Interviewer: How does a nanobody grip a largely helical surface where acidic and basic side chains lie among scattered hydrophobic ones? That is the problem posed by this DUF2383 domain-containing protein from Mycoplasmatota.

The target sequence is MAENKNALDELNKGCTIGIEAINSLMNKVNNHELKNTLEKLLKIYDKIEDKIHVQYNKYSGEEPHEIGSFEKVMTNYMSNMKTMMDHTDSKIVEVILQGINMGIIEGRKIINNKKIDKAVEKLLKEFIDDQEKIIEDLKKYL

The starting nanobody is EVQLVESGGGVVQPGGSLRLSCVASRITFRLYFMAWYRQTPGNQRDWLATISRNGRSNYADSVKGRFTVSRDNAKNTVYLQMNSLRPEDTALYYCRDEVWGYWGQGTLVTVSS

The two are predicted to dock like this:
């Protein structure tokens, strides 16, 4: 059974979590170079979101994604991020990297295990690749 | 937990118009990817329209050209403008947060003479 809309939903969720995490923390970032890196990451999420939007029409007849255990894990991540006490640049980057890796892991699980069209798989691979490159840029602020 | 509340449903004659609203409260997160669905008794919910964070929209073929989705992010509100309504548009209309899977309670639209 094709799972293209579910894959796009998960990818969209990954982008949304990234955007929300950065938006929640950006005004607390001290290092200007780190701010620029996070703005670059926001642009990556915007680009992927636009490409998801283009693909969604093709799969409009598939059932919408149900709330699952992974959604609850992500909700807890966002809640913990919003209540965190330590707002040093290092801690901010640590929290953002945790979210990035959650998205990469979920993206790989989808590619490895789900029946999806090549166009959808390409978007997932692009998302993962962009995330891995940003991880390298972020490591130096830990 | 996000709470989504639809409003604006009612009774309208064929060819008429209605504007539905979906207001989010108790927001831990911004409204990102939002959608409208409708349901008739005994059937699955049918997707109608999606709107992205940046305002890009997509529509099911059955409503394209007649329905328009829009958003006001400052008010945490998504709208569905429904024009040229037909009896087959009679349904319970729901908004949904496509990222987190939350549904509203629905608002009833009846199109009859």
């Amino acid at each position: 059974m094709a799972e293209n809309k579910n894959a796009l939903d998960e990818l969209n969720k990954g982008c949304t979590i990234g955007i929300e995490a950065i938006n929640s923390l950006m005004n607390k970032v001290n290092n200007h170079e780190l701010k620029n890196t996070l703005e670059k990451l926001l642009k990556i999420y915007d680009k992927i979101e636009d490409k998801i939007h283009v693909q969604y029409n093709k799969y409009s007849g598939e059932e919408p994604h149900e709330i699952g255990s992974f959604e609850k894990v992500m909700t807890n991540y966002m809640s913990n991020m919003k209540t965190m006490m330590d707002h040093t640049d290092s801690k901010i980057v640590e929290v953002i990297l945790q979210g990035i890796n959650m998205g990469i892991i979920e993206g790989r699980k989808i590619i490895n295990n789900k029946k999806i069209d090549k166009a959808v798989e390409k978007l997932l691979k692009e998302f993962i690749d962009d995330q891995e490159k940003i991880i390298e840029d972020l490591k130096k602020y830990l | 937990e996000v709470q989504l509340v639809e409003s604006g449903g009612g009774v309208v004659q064929p060819g008429g118009s209605l504007r539905l609203s979906c207001v989010a409260s108790r927001i831990t997160f911004r409204l990102y990817f939002m959608a409208w669905y409708r349901q008739t008794p005994g059937n699955q919910r049918d997707w109608l329209a999606t709107i992205s964070r940046n305002g890009r929209s997509n529509y099911a073929d059955s409503v394209k050209g007649r329905f328009t989705v829009s958003r006001d992010n400052a008010k945490n509100t998504v709208y569905l403008q429904m024009n040229s309504l037909r009896p087959e548009d009679t349904a319970l209309y729901y908004c949904r947060d496509e990222v987190w899977g939350y549904w509203g309670q629905g608002t009833l639209v009846t199109v009859s003479s």

Designer: It has to bury nonpolar surface without leaving charges unpartnered. The structures and binding effects here are a prediction model's presumably sensible guesses, not measurements. Numbering is sequential along each chain, and each variant is compared with the baseline, the best design so far.

Interviewer: What happens with F to Y at position 33, S to G at 52 and G to N at 101?

Designer: Computed binding goes down. In the baseline, CDR1's F33 rests against target N12 and Y56, while CDR2's S52 and CDR3's G101 only graze the target. The variant has no reliable pose, so its contacts cannot explain the drop.

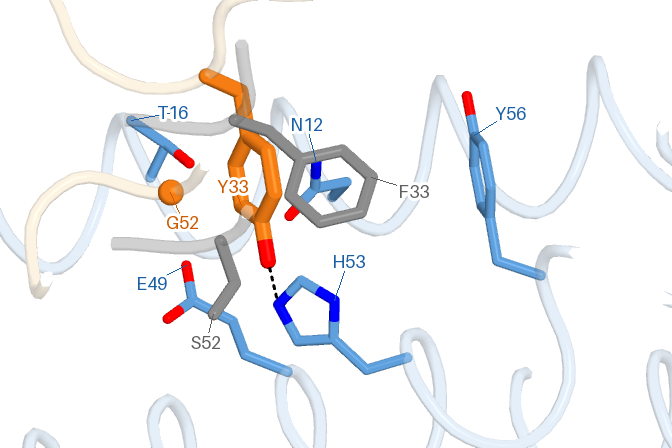
F33Y and S52G near target N12, H53 and Y56, with old side chains gray, new ones orange and target residues blue. These views use one predicted model apiece and draw its polar contacts as dashes; the discussion ignores those that don't recur across predictions.

Interviewer: And within CDR3, R to N at position 96, W to Y at 100 and G to D at 101?

Designer: Down goes computed binding. Binder R96 lies against target P64 and hydrogen-bonds to the H65 backbone, and W100 covers target I17 and M74. Shorter side chains may not reach, but the new placement is uncertain.

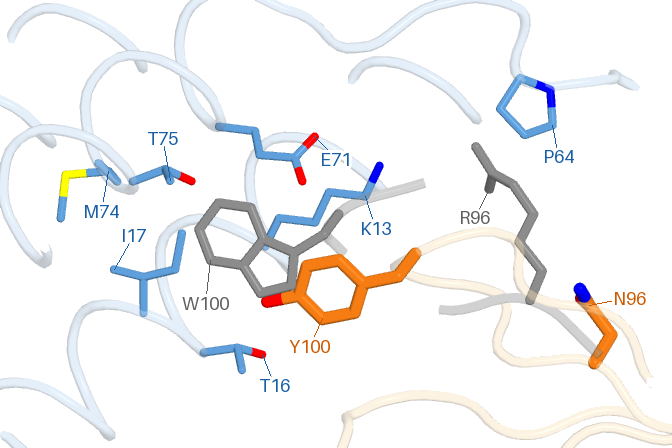
W100Y and R96N near target I17, P64 and M74.

Interviewer: How about Y to T at position 32, F to N at 33 and W to H at 100?

Designer: Computed binding falls. These replacements swap large aromatics for smaller polar groups, including CDR1's Y32, which contacts target T16, I19 and E20. Lost nonpolar surface is a plausible cause, though no trustworthy pose emerges.

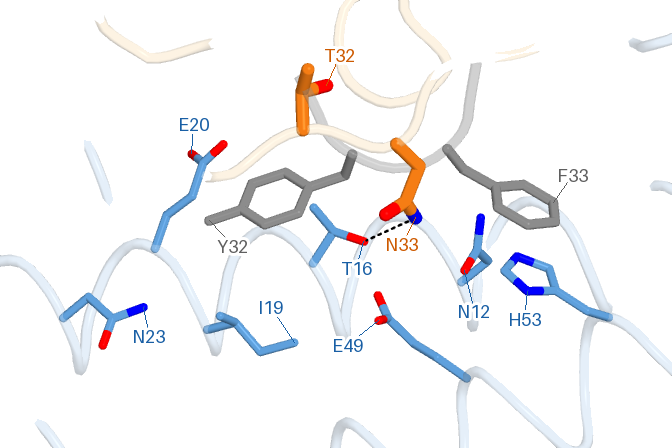
F33N and Y32T near target N12, T16, I19 and E20.

Interviewer: Take T to S at position 50, V to Y at 99 and Y to F at 102.

Designer: They lower computed binding. CDR2's T50 makes only glancing contact, while in CDR3, V99 fits against target K13 and T16, and Y102 against I67. Tyrosine may be too bulky at 99, but the model cannot place this variant convincingly.

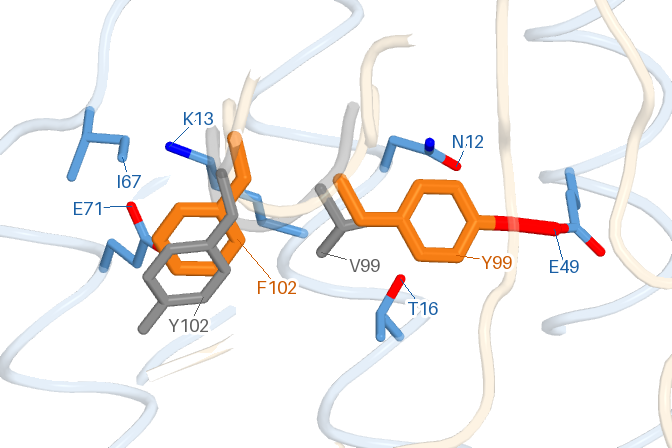
V99Y and Y102F near target K13, T16 and I67.

Interviewer: What of F to Y at position 29, N to S at 54 and N to V at 58?

Designer: Computed binding drops. CDR1's F29 leans on target E20 and M78. In CDR2, N54 skims target D46, and N58 hydrogen-bonds to the target's H53 backbone. Valine's side chain cannot make that bond, but without a dependable pose the cause stays open.

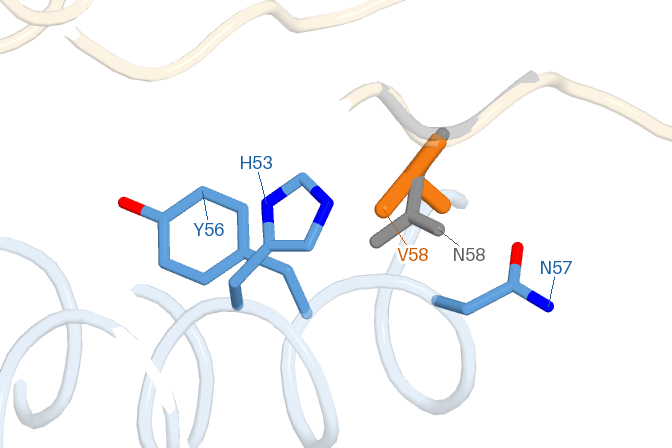
N58V, laid onto the earlier design's pose, near target H53, Y56 and N57.

Interviewer: Now consider R to S at position 30, E to V at 98 and V to P at 99.

Designer: Computed binding goes up, and this becomes the baseline. CDR3's E98 sat near target D9, acid against acid, whereas valine meets target Y56, probably relieving repulsion. Proline keeps contact with target K13 and T16 and adds N12. In CDR1, position 30 trades contact with target N23 for a hydrogen bond to E20. No single replacement can take the credit.

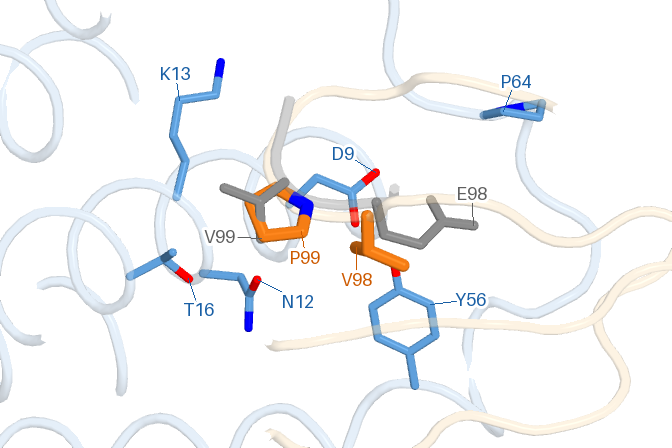
V99P and E98V near target D9, N12, K13, T16 and Y56.

Interviewer: What follows from S to D at position 57, R to S at 96 and Y to K at 102?

Designer: A decline in computed binding. Binder R96 now pairs with target D9 as well as touching P64, and serine does neither. K102 exchanges contact with target I67 for a salt bridge to E71, apparently too little compensation. CDR2's position 57 remains marginal.

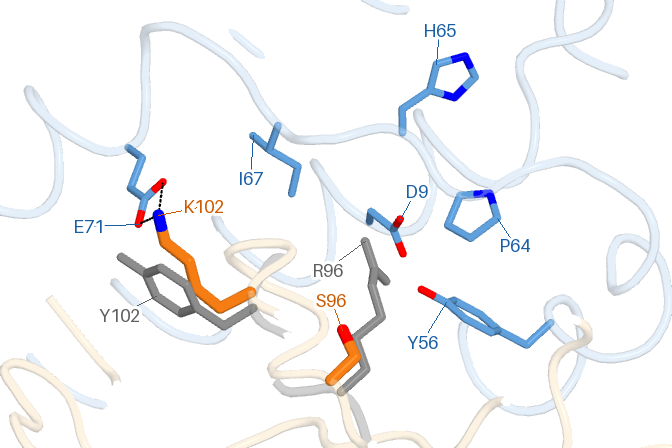
R96S and Y102K near target D9, P64, I67 and E71.

Interviewer: And L to I at position 31, F to M at 33 and W to F at 100?

Designer: Computed binding rises, so all three carry forward. In CDR1, leucine had no lasting contact, but isoleucine settles against target T16, I19 and E20, perhaps because its branching fits better. M33 and F100 touch less than their predecessors, keeping target N12 and H53, and K13 and I17, respectively. Binder T28 takes over hydrogen bonding to target E20 from S30 and Y32.

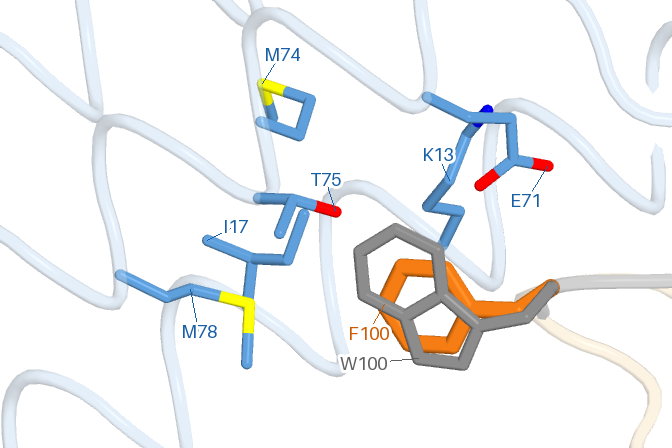
W100F near target K13, I17 and M74.

Interviewer: How do S to I at position 52, Y to K at 59 and F to H at 100 fare?

Designer: Computed binding goes down. Binder I52 spreads over target E49, D50 and H53 but loses serine's backbone hydrogen bond to H53. CDR2's K59 finds no partner. H100 gives up phenylalanine's close fit on target K13 and I17, and binder I31 leaves target T16 and I19, suggesting a loosened hydrophobic patch.

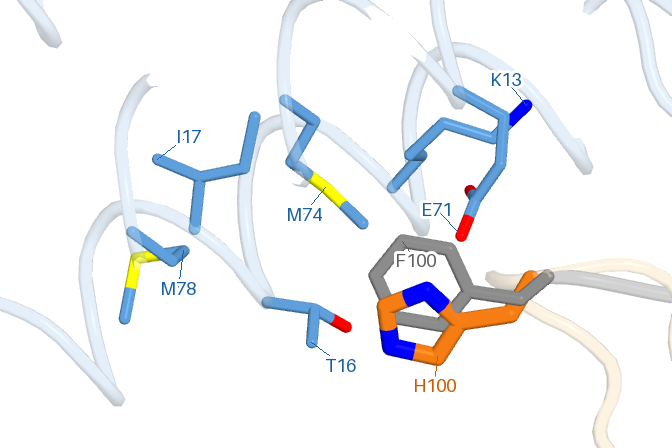
F100H near target K13, T16 and I17.

Interviewer: What about M to F at position 33, R to L at 56 and V to E at 98?

Designer: Computed binding slips below the baseline. Leucine in CDR2 still touches target D50 but cannot keep arginine's salt bridge. Binder E98 pairs with target K5 yet again sits near D9. These electrostatic costs may outweigh F33's added contact with target Y56.

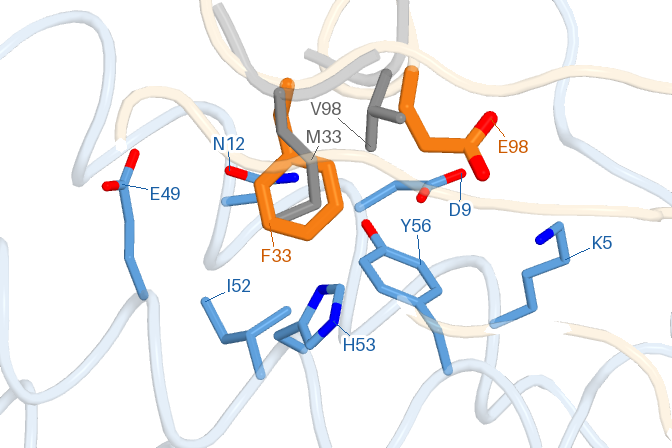
M33F and V98E near target K5, D9, N12, H53 and Y56.

Interviewer: Suppose we have R to L at position 53, F to M at 100 and G to V at 101.

Designer: Computed binding goes down sharply. CDR2's R53 bridges target D46 and E49 and lies along I19, while leucine merely brushes I19, probably a costly loss. M100 shifts from target K13 and I17 to F70 and M74, V101 meets target E66, and binder I31 loses much of its packing.

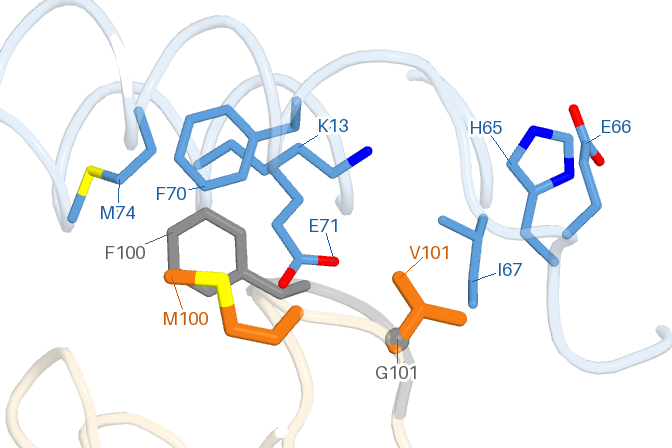
F100M and G101V near target K13, E66, F70 and M74.

Interviewer: And in CDR2, S to R at position 57, N to D at 58 and Y to K at 59?

Designer: The result is lower computed binding. Aspartate touches target N57 but loses asparagine's hydrogen bond to the target's H53 backbone, plausibly because it lacks a side-chain donor. Neither new positive charge finds a partner, and binder R56 loses its bridge to target D50.

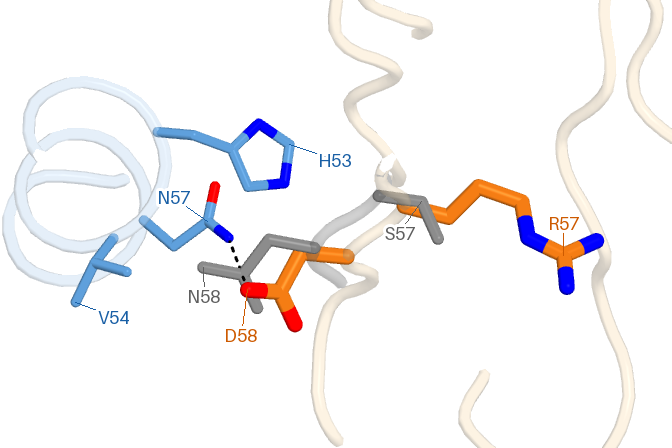
N58D and S57R near target H53 and N57.

Interviewer: What comes of I to L at position 31, Y to S at 32 and P to V at 99?

Designer: Computed binding decreases. Leucine again fails to hold target T16, I19 and E20, supporting the idea that shape matters at 31. S32 keeps target T16, and V99 covers proline's contacts plus N12. Binder R53 also loses its bridge to target D46.

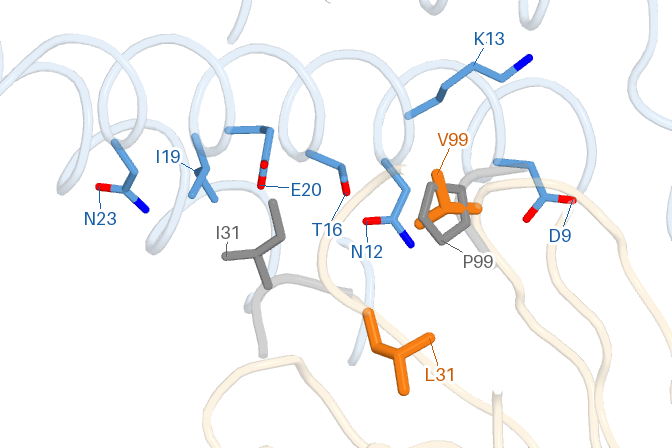
P99V and I31L near target K13, T16, I19 and E20.

Interviewer: Consider Y to H at position 32, T to M at 50 and Y to F at 102.

Designer: Up goes computed binding, making this the baseline. Methionine replaces threonine's hydrogen bond to target H53 with packing against that ring and keeps contact with target Y56; its flexible, nonpolar chain may suit the aromatic pair. H32 retains target T16, while F102 lets go of I67. Elsewhere, binder Y37 reaches target P64, and Y59 gains a backbone hydrogen bond to target N57.

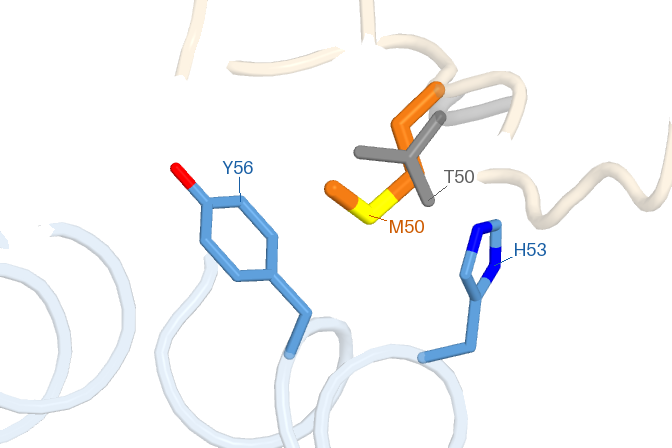
T50M near target H53 and Y56.

Interviewer: How about S to P at position 52, Y to F at 59 and G to A at 101?

Designer: Computed binding weakens. Proline still touches target H53 but loses the backbone hydrogen bond, perhaps because it has no amide hydrogen. F59 loses the bond to target N57, A101 adds only faint contacts, and binder R56's bridge to target D50 disappears.

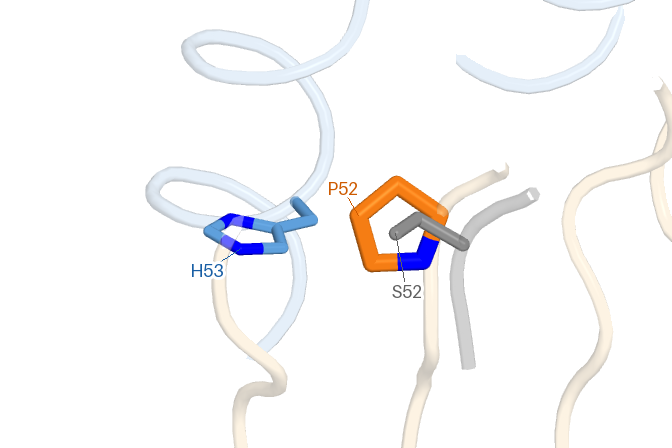
S52P beside target H53.

Interviewer: And M to N at position 33, I to H at 51 and R to T at 96?

Designer: Computed binding falls a long way. Threonine loses arginine's hold on target D9, P64 and H65, likely a major cost. N33 trades packing on target N12 and H53 for a hydrogen bond to N12. CDR2's H51 makes no steady contact, and neighboring S52 loses its hydrogen bond.

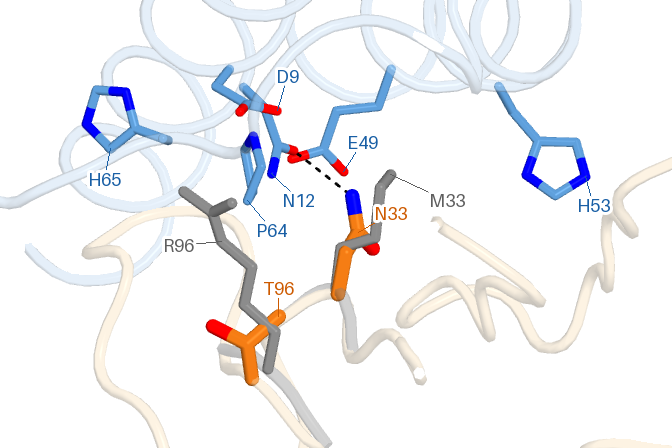
M33N and R96T near target D9, N12, H53, P64 and H65.

Interviewer: What happens with R to I at position 53, N to F at 54 and Y to R at 59?

Designer: There is a large drop in computed binding, and no credible pose. Binder N54 and Y59 had a light contact and a backbone bond, respectively. Isoleucine cannot pair with target D46 and E49, so I suspect the missing arginine, as with leucine earlier.

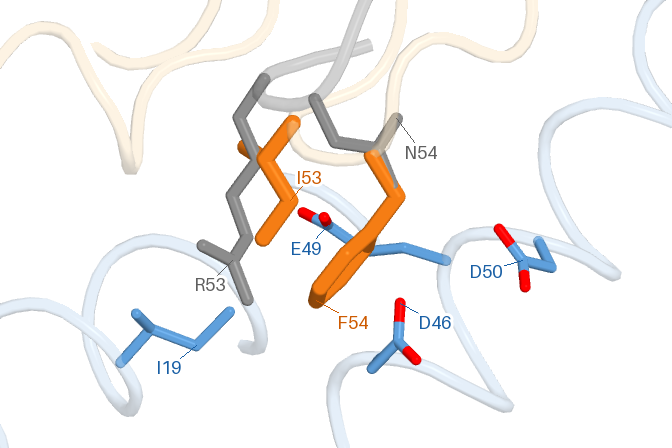
R53I and N54F near target I19, D46, E49 and D50.

Interviewer: And I to K at position 31, S to H at 57 and P to D at 99?

Designer: Computed binding goes down steeply. Binder S57 is peripheral, but I31 and P99 both pack around target T16. Charges may be hard to bury there, although the pose is too uncertain to tell.

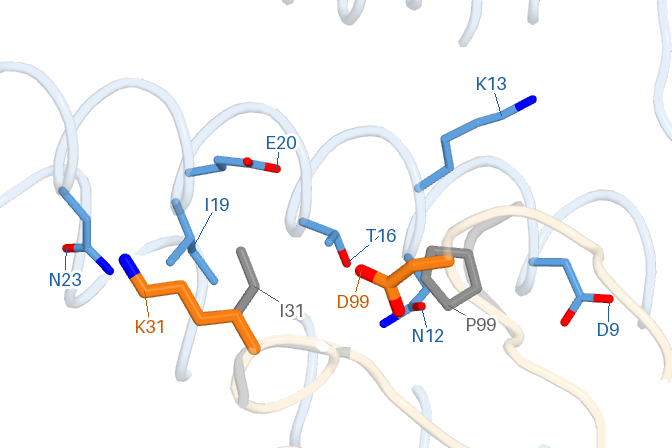
P99D and I31K, laid onto the earlier design's pose, near target K13, T16, I19 and E20.

Interviewer: Which design comes out best?

Designer: The baseline carrying S30, I31, H32, M33, M50, V98, P99, F100 and F102. Its computed binding is far above the start's, with a confidently predicted interface.

Its sequence is EVQLVESGGGVVQPGGSLRLSCVASRITFSIHMMAWYRQTPGNQRDWLAMISRNGRSNYADSVKGRFTVSRDNAKNTVYLQMNSLRPEDTALYYCRDVPFGFWGQGTLVTVSS

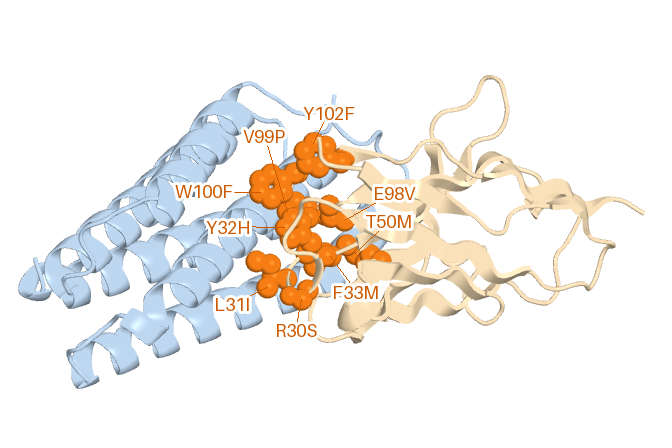
The final complex, with target pale blue, binder pale orange and side chains differing from the start as orange spheres.

Interviewer: So what does this target want from a binder?

Designer: Replacements come in groups, so individual roles are inferred. The predictions favor arginines facing the target's acids: binder R53 at D46 and E49, R56 at D50, and R96 at D9. They favor well-fitted nonpolar side chains along the target helix from N12 to E20, supplied by binder I31, M33, P99 and F100, with M50 against target H53 and Y56. Binder S52 and N58 supply hydrogen bonds to target H53, while framework Y37, W47 and W103 cover the stretch from target Y56 to P64.

The predictions disfavor removing those arginines, an acid at binder position 98, charges at 31 and 99, and polar side chains at 33 and 100. Extra bulk or charge at binder positions 57 and 101 shows no predicted benefit.